User: The target is the outer-membrane lipoprotein LolB from Candidatus Erwinia haradaeae.

Target sequence: MMLAVYRFIVQFVFFSSSLLTACSQYPAQNPIDRQKITSLWPIHEKLVQQITHYQTHGTLSGFSGHHKIFIRFYWQQTSPYHYKLIFINPLGATELQLIQEGAIVQIMTQKAKYVISEKHAEQVIYKLTGMHISLENFRQWIMGLPGNSTDFKLYEQHLLRRVYFNDVSKRLYIVYLAYKKEFGLPLMPTRIEVHQDKKYIQLKID

Starting nanobody: QVQLQESGGGLVQPGGSLRLSCAASGTGVDLLLAGWYRQAPGKERELVASIFSGVYTNYAESVEGRFTISRDNVKNTLYLQMNSLKPEDTAMYYCRDILIFSWGQGTQVTVSS

Co-folded model of the target and the binder:
Amino acid sequence: MMLAVYRFIVQFVFFSSSLLTACSQYPAQNPIDRQKITSLWPIHEKLVQQITHYQTHGTLSGFSGHHKIFIRFYWQQTSPYHYKLIFINPLGATELQLIQEGAIVQIMTQKAKYVISEKHAEQVIYKLTGMHISLENFRQWIMGLPGNSTDFKLYEQHLLRRVYFNDVSKRLYIVYLAYKKEFGLPLMPTRIEVHQDKKYIQLKID
Amino acid sequence: QVQLQESGGGLVQPGGSLRLSCAASGTGVDLLLAGWYRQAPGKERELVASIFSGVYTNYAESVEGRFTISRDNVKNTLYLQMNSLKPEDTAMYYCRDILIFSWGQGTQVTVSS
């Protein structure tokens, strides 16, 4: 709600600035003015990509096409190649971990551990979410990065708003709905929706 | 709705064998990560065996070499073959689709002379 009001106010200011710029019937003669600011996205993207240690947690909810989904998750990262995705049932007991350690991927429960493939990790995520999501894409998406997609739109030329993926059979897209500032971090997503056909998953980060 | 139904329990003498079955029904059930648990009177429920993708298995030390977990992908059924049964294997046995947090109602295994 407040983001919508902020976007409206910012859009009004831009419109007023455009009118003033349009009323400036003098061609810009200073090349520096035309190059002054075009987008904050490259700066933001680079800052996020430089983060090695990152932890977050929240709730996955939505509809997998067969069932409603409601599961808590924790993300623990020490580098882009060393991280854990922990899924917890609603009663708070640890149920499942997907662990990336360099080239090794593992699935772990309280009593069992298996070395698995990245494809198997995607199958587990598919079972839980109804979406074909790789661990690497999940990592980038929760940090507000487009993953391997080059088809994305920005909010105010600064932050991801929507990301589209080519899919041979069905289109998958991501909507970023909210961000917050935390000490020592750039703006990070707090509400993310993943959509494919009639299925959707909402991630709410605490 | 997902339903898990265990069967195959019963009374057996020490050294005997039983085969437990867990039939899974409902849409979206594939037993991708599934397991057998047991609970003896007065004890906590413990994992006995688990299987991932129908191939990768794990066993509790107390049953390794005696029990075999398997899955029939066509019938969507989980099995536990229990050989060389001992009195300490006496418990209620439960199957579980671990990824969707589902339990069966259990089947009793009693090993006594």

Advisor: None of these binders has been made or tested, so all structures and binding effects are predictions.

User: Numbering each chain sequentially, what does I51→M do in the nanobody's CDR2?

Advisor: Predicted binding is weaker. I51 only grazes target Y114, yet with methionine the binder cannot be placed reliably. So slight a contact does not explain the loss. The starting sequence remains the template, the design on which further swaps are made.

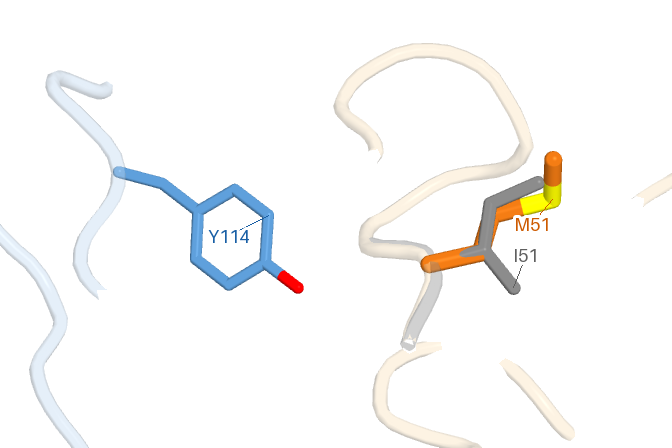
I51→M overlaid on the template's pose near target Y114, with the old side chain gray, the new one orange and target residues blue. Throughout, dashed lines are the polar contacts of just the one model drawn; the description keeps to bonds found in a majority of the models.

User: And F52→M, next door?

Advisor: This mutant is also a poorer predicted binder. F52 sits against target Y114, I116, H120 and V124, while the methionine version has no dependable pose. A flexible chain probably covers this largely nonpolar patch less well than a flat ring.

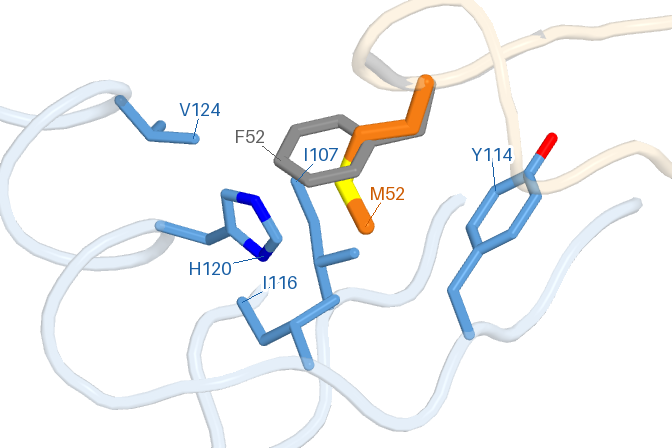
F52→M overlaid on the template's pose, with target I107, Y114, I116, H120 and V124.

User: What about Y56→G, also in CDR2?

Advisor: Predicted binding is much stronger, and this mutant becomes the template. Tyrosine lies against target Y114 and H120, whereas glycine hardly reaches Y114. Binder V55 now meets both, and the I51 backbone hydrogen-bonds to Y114, although binder N58 loses Y114 and F101 loses target N89. Removing the ring may let the loop settle closer.

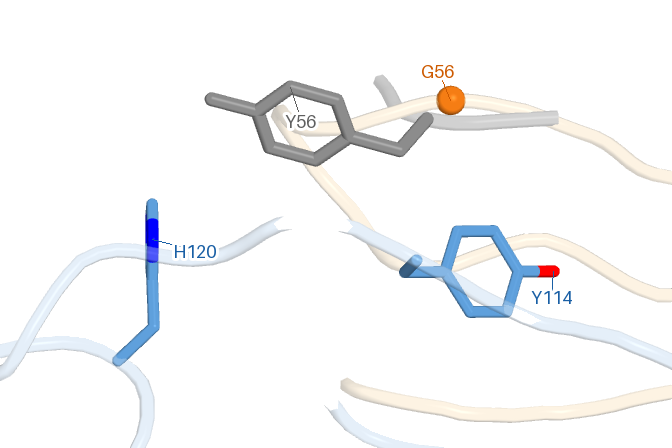
Y56→G beside target Y114 and H120.

User: How does I51→L + N58→E fare?

Advisor: It is a far poorer predicted binder. The template has I51's backbone bond to target Y114 and N58 resting on target A112; the mutant has no trustworthy placement. Either altered branching or the new charge could disturb CDR2.

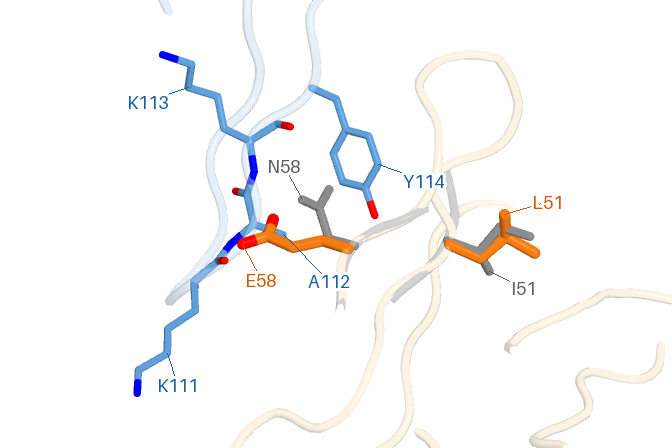
I51→L + N58→E overlaid on the template's pose, with target K111, A112, K113 and Y114.

User: What happens with F52→L + L99→M?

Advisor: Predicted binding weakens sharply. In this template F52 also reaches target I107, while L99 in CDR3 contacts target L96, V124 and K127. Both replacements are hydrophobic, yet no reliable pose emerges, suggesting that shape matters at one or both sites.

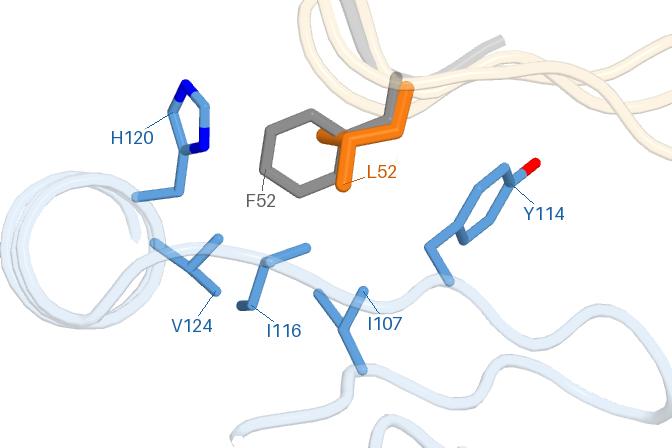
F52→L among target I107, Y114, I116, H120 and V124.

User: And L99→N alone?

Advisor: Much weaker predicted binding follows, with no convincing pose. Asparagine is close to leucine in size, but its polar amide probably suits the nonpolar surface of target L96 and V124 badly.

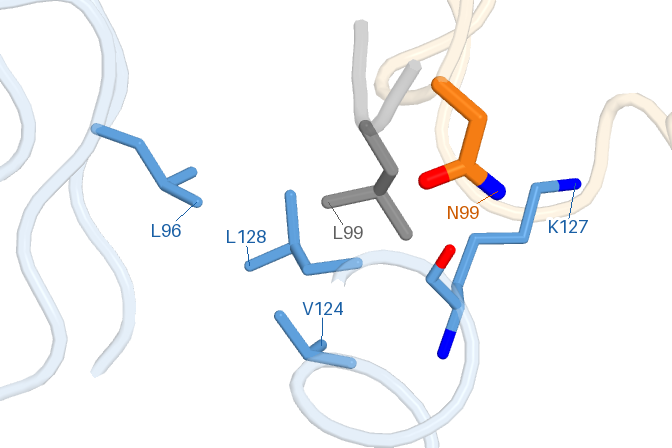
L99→N overlaid on the template's pose, with target L96, V124, K127 and L128.

User: What does S50→Y do in CDR2?

Advisor: It makes a far poorer predicted binder. S50 forms both backbone and side-chain hydrogen bonds with target Y114, and the mutant's placement is uncertain. Tyrosine keeps a hydroxyl but carries it much farther out, on a ring that may not fit.

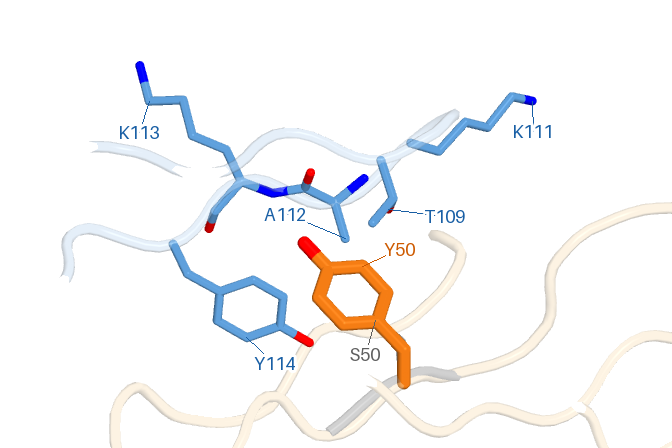
S50→Y overlaid on the template's pose, with target T109, K111, A112, K113 and Y114.

User: How about F52→M + D97→K?

Advisor: Predicted binding is far weaker, without a settled pose. Besides removing F52's ring, this reverses the charge of CDR3's D97, which forms a salt bridge with target K127. Repulsion is plausible, but F52→M is already unfavorable in the starting design, so the lysine cannot take all the blame.

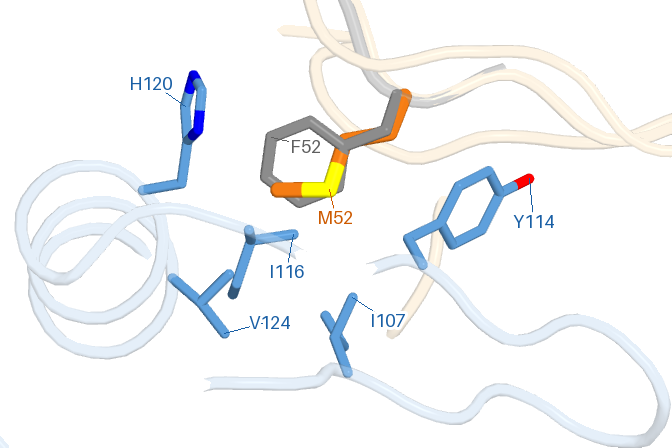
F52→M among target I107, Y114, I116, H120 and V124.

User: What of V29→E + F101→M, in CDR1 and CDR3?

Advisor: The pair gives a better predicted binder and becomes the template. V29 has no steady contact, while E29 brushes target K127. F101 touches target I71, E95 and L128, and methionine keeps only E95. Binder Q1 gains packing and a backbone hydrogen bond with target H67, but D30 loses its salt bridge to target K127 and I51 its bond to target Y114. These mixed changes do not clearly explain the gain or single out either swap.

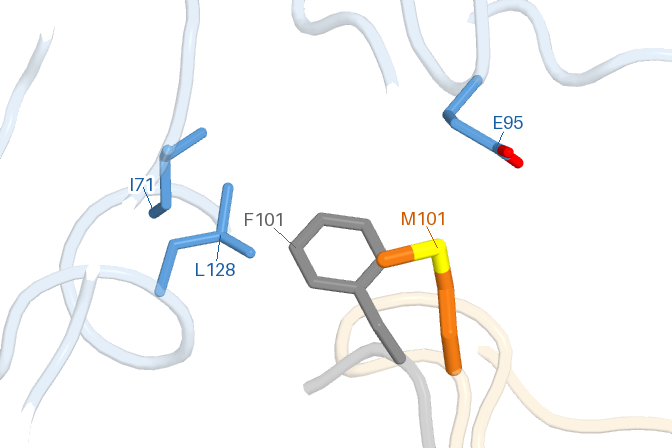
F101→M near target I71, E95 and L128.

User: Then what does E29→L do?

Advisor: Predicted binding is weaker, so E29 stays. Either residue only skims target K127. Binder D30 regains its salt bridge there, while Q1 loses its hold on target H67. Glutamate may be preferred for its charge near the lysine or its tolerance of water.

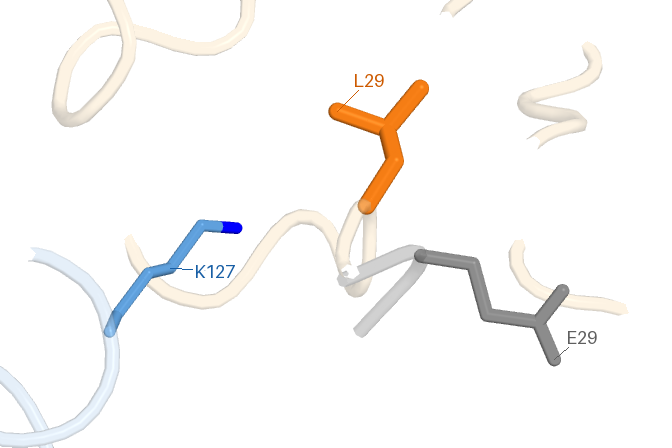
E29→L beside target K127.

User: And G56→Y + I100→T?

Advisor: This is a much poorer predicted binder. Tyrosine again covers target Y114 and H120, and binder N58 returns to Y114 as V55 leaves it. In CDR3, threonine scarcely reaches target K127, where isoleucine packs, and binder Q1 loses target H67. The result fits the earlier preference for glycine, though both swaps may contribute.

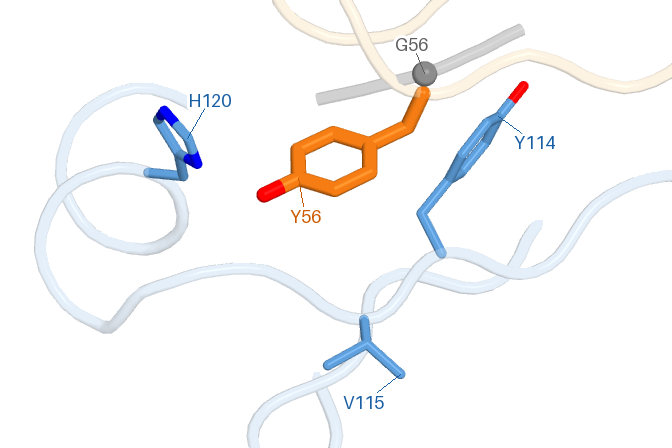
G56→Y near target Y114, V115 and H120.

User: What about D97→F by itself?

Advisor: Predicted binding becomes much weaker, and the complex cannot be modelled with confidence. Phenylalanine cannot replace aspartate's salt bridge to target K127. That suggests the charge pair matters, although the added bulk could also hurt.

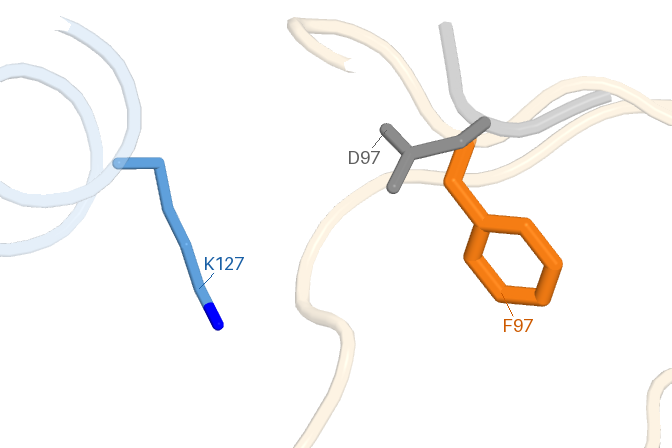
D97→F beside target K127.

User: How does G56→H + N58→S compare?

Advisor: It is far poorer as a predicted binder. Histidine leans on target Y114, while binder V55 loses target Y114, I116 and H120. Serine gives up asparagine's contact with target A112 for a faint one with Y114. A side chain at 56 may again be displacing V55, though its effect is not isolated.

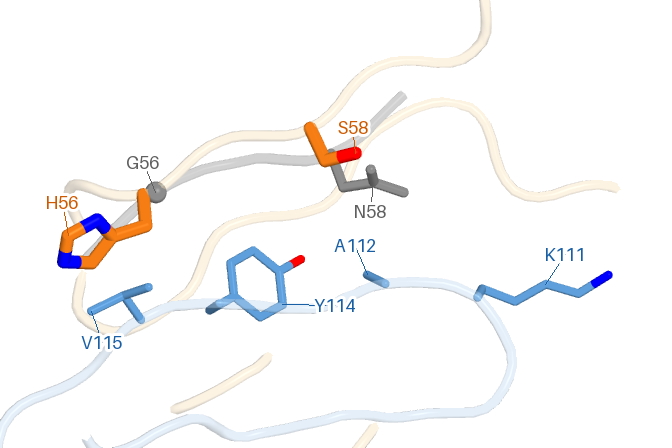
G56→H + N58→S with target K111, A112, Y114 and V115.

User: What comes of F52→W + G56→L?

Advisor: Much weaker predicted binding, with no credible pose. Both swaps add bulk around target Y114, where F52 is already well surrounded and G56 makes only a glancing contact. Crowding from either is a reasonable guess.

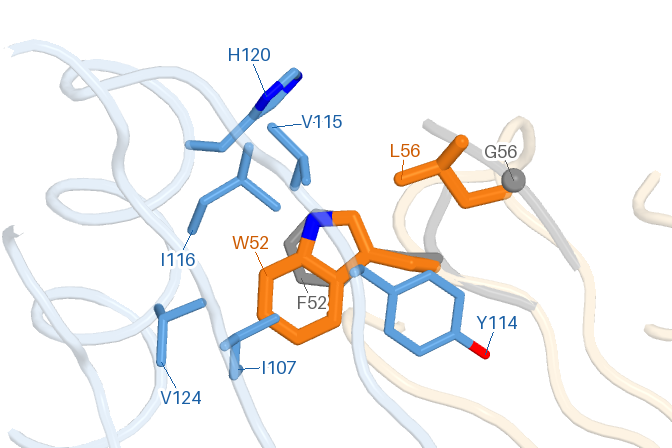
F52→W + G56→L overlaid on the template's pose, with target I107, Y114, V115, I116, H120 and V124.

User: And G56→T + M101→R?

Advisor: Predicted binding is weaker. Arginine keeps methionine's contact with target E95 and adds a salt bridge to it. Threonine presses on target Y114, but binder V55 again loses target Y114, I116 and H120. That loss may outweigh whatever the new charge pair offers.

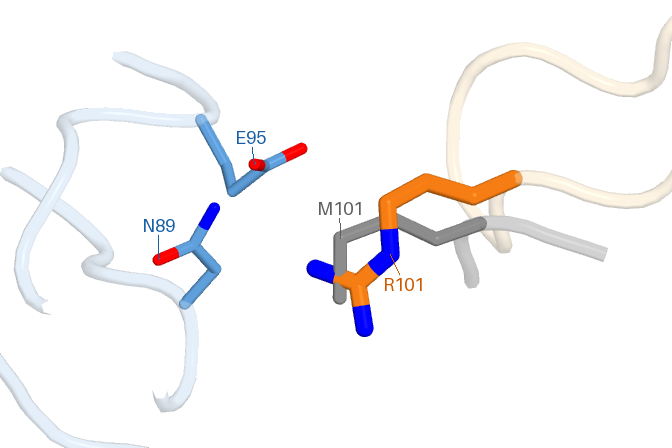
M101→R near target N89 and E95.

User: What does G28→S + L99→I do?

Advisor: Predicted binding is stronger, and both swaps enter the template. In CDR1, G28's backbone hydrogen bond to target K127 gives way to a light touch from serine. I99 keeps target V124 and K127 and trades L96 for L128. Binder L33 gains target I107 and M101 gains target I71, while Q1 lets go of target H67. Isoleucine may fit the helix better, but neither swap is seen alone.

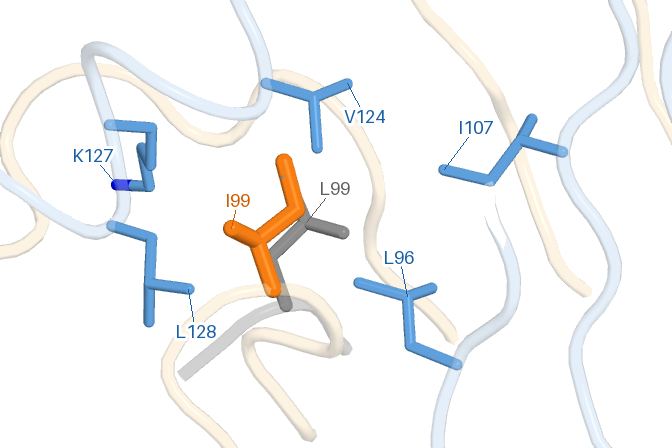
L99→I among target L96, I107, V124, K127 and L128.

User: How about D30→S + L32→D in CDR1?

Advisor: The mutant is a poorer predicted binder. Position 30 keeps its backbone hydrogen bond to target K127. Aspartate at 32, however, loses leucine's packing against target Q123 and V124 and merely grazes K127. Binder I98 picks up target T109, apparently too little to compensate. The lost leucine is the likelier cause, though the swaps come together.

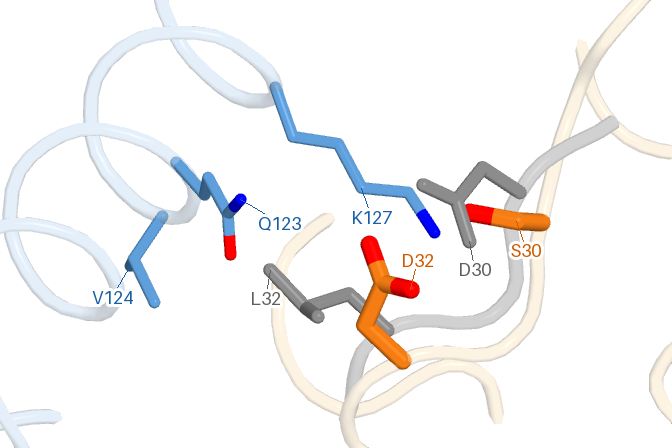
D30→S + L32→D with target Q123, V124 and K127.

User: And T27→S + D30→E?

Advisor: Predicted binding is essentially unchanged, and the template stays. Serine loses threonine's contact with target H66, while E30 retains the backbone bond to target K127. The H66 contact seems dispensable, and a backbone bond can survive a change of side chain.

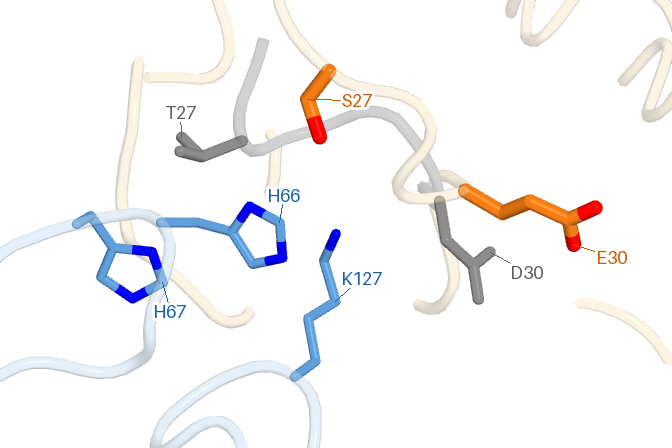
T27→S + D30→E with target H66, H67 and K127.

User: Which design ranks highest overall?

Advisor: The template carrying G28→S + V29→E + Y56→G + L99→I + F101→M, a far better predicted binder than the start, with a confidently modelled interface.

Its sequence: QVQLQESGGGLVQPGGSLRLSCAASGTSEDLLLAGWYRQAPGKERELVASIFSGVGTNYAESVEGRFTISRDNVKNTLYLQMNSLKPEDTAMYYCRDIIIMSWGQGTQVTVSS

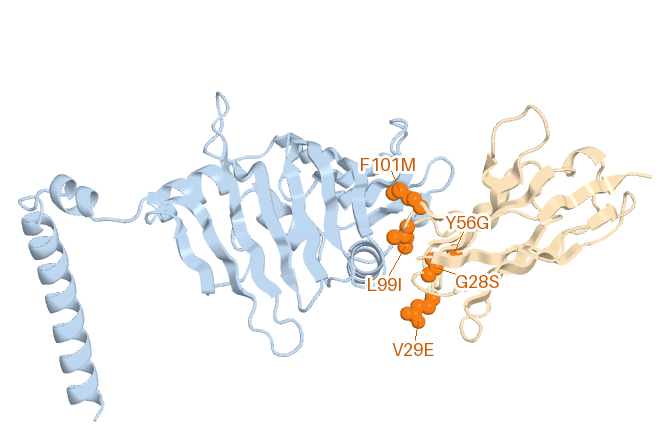
The whole final complex, with the target pale blue, the binder pale orange and side chains that differ from the start as orange spheres.

User: So what does this target want from a binder?

Advisor: The predictions favor a close fit in two neighboring areas. Around target Y114 and H120, they favor a small hydrogen-bonding serine at binder position 50, isoleucine at 51, phenylalanine at 52 and glycine at 56, which appears to leave room for V55 to pack. Along the target helix bearing V124, K127 and L128, they favor branched hydrophobic side chains at binder positions 32, 99 and 100, with aspartate at 97 to pair with the lysine. Glutamate is preferred to leucine at binder position 29. In the best design, binder M101 contacts target I71 and E95, and binder R96 forms a salt bridge with that glutamate.

The predictions argue against added bulk at 50 or 56, replacing the phenylalanine at 52, a polar residue at 99 or probably 32, and removing the acid at 97. Preferences drawn only from paired swaps are the least certain.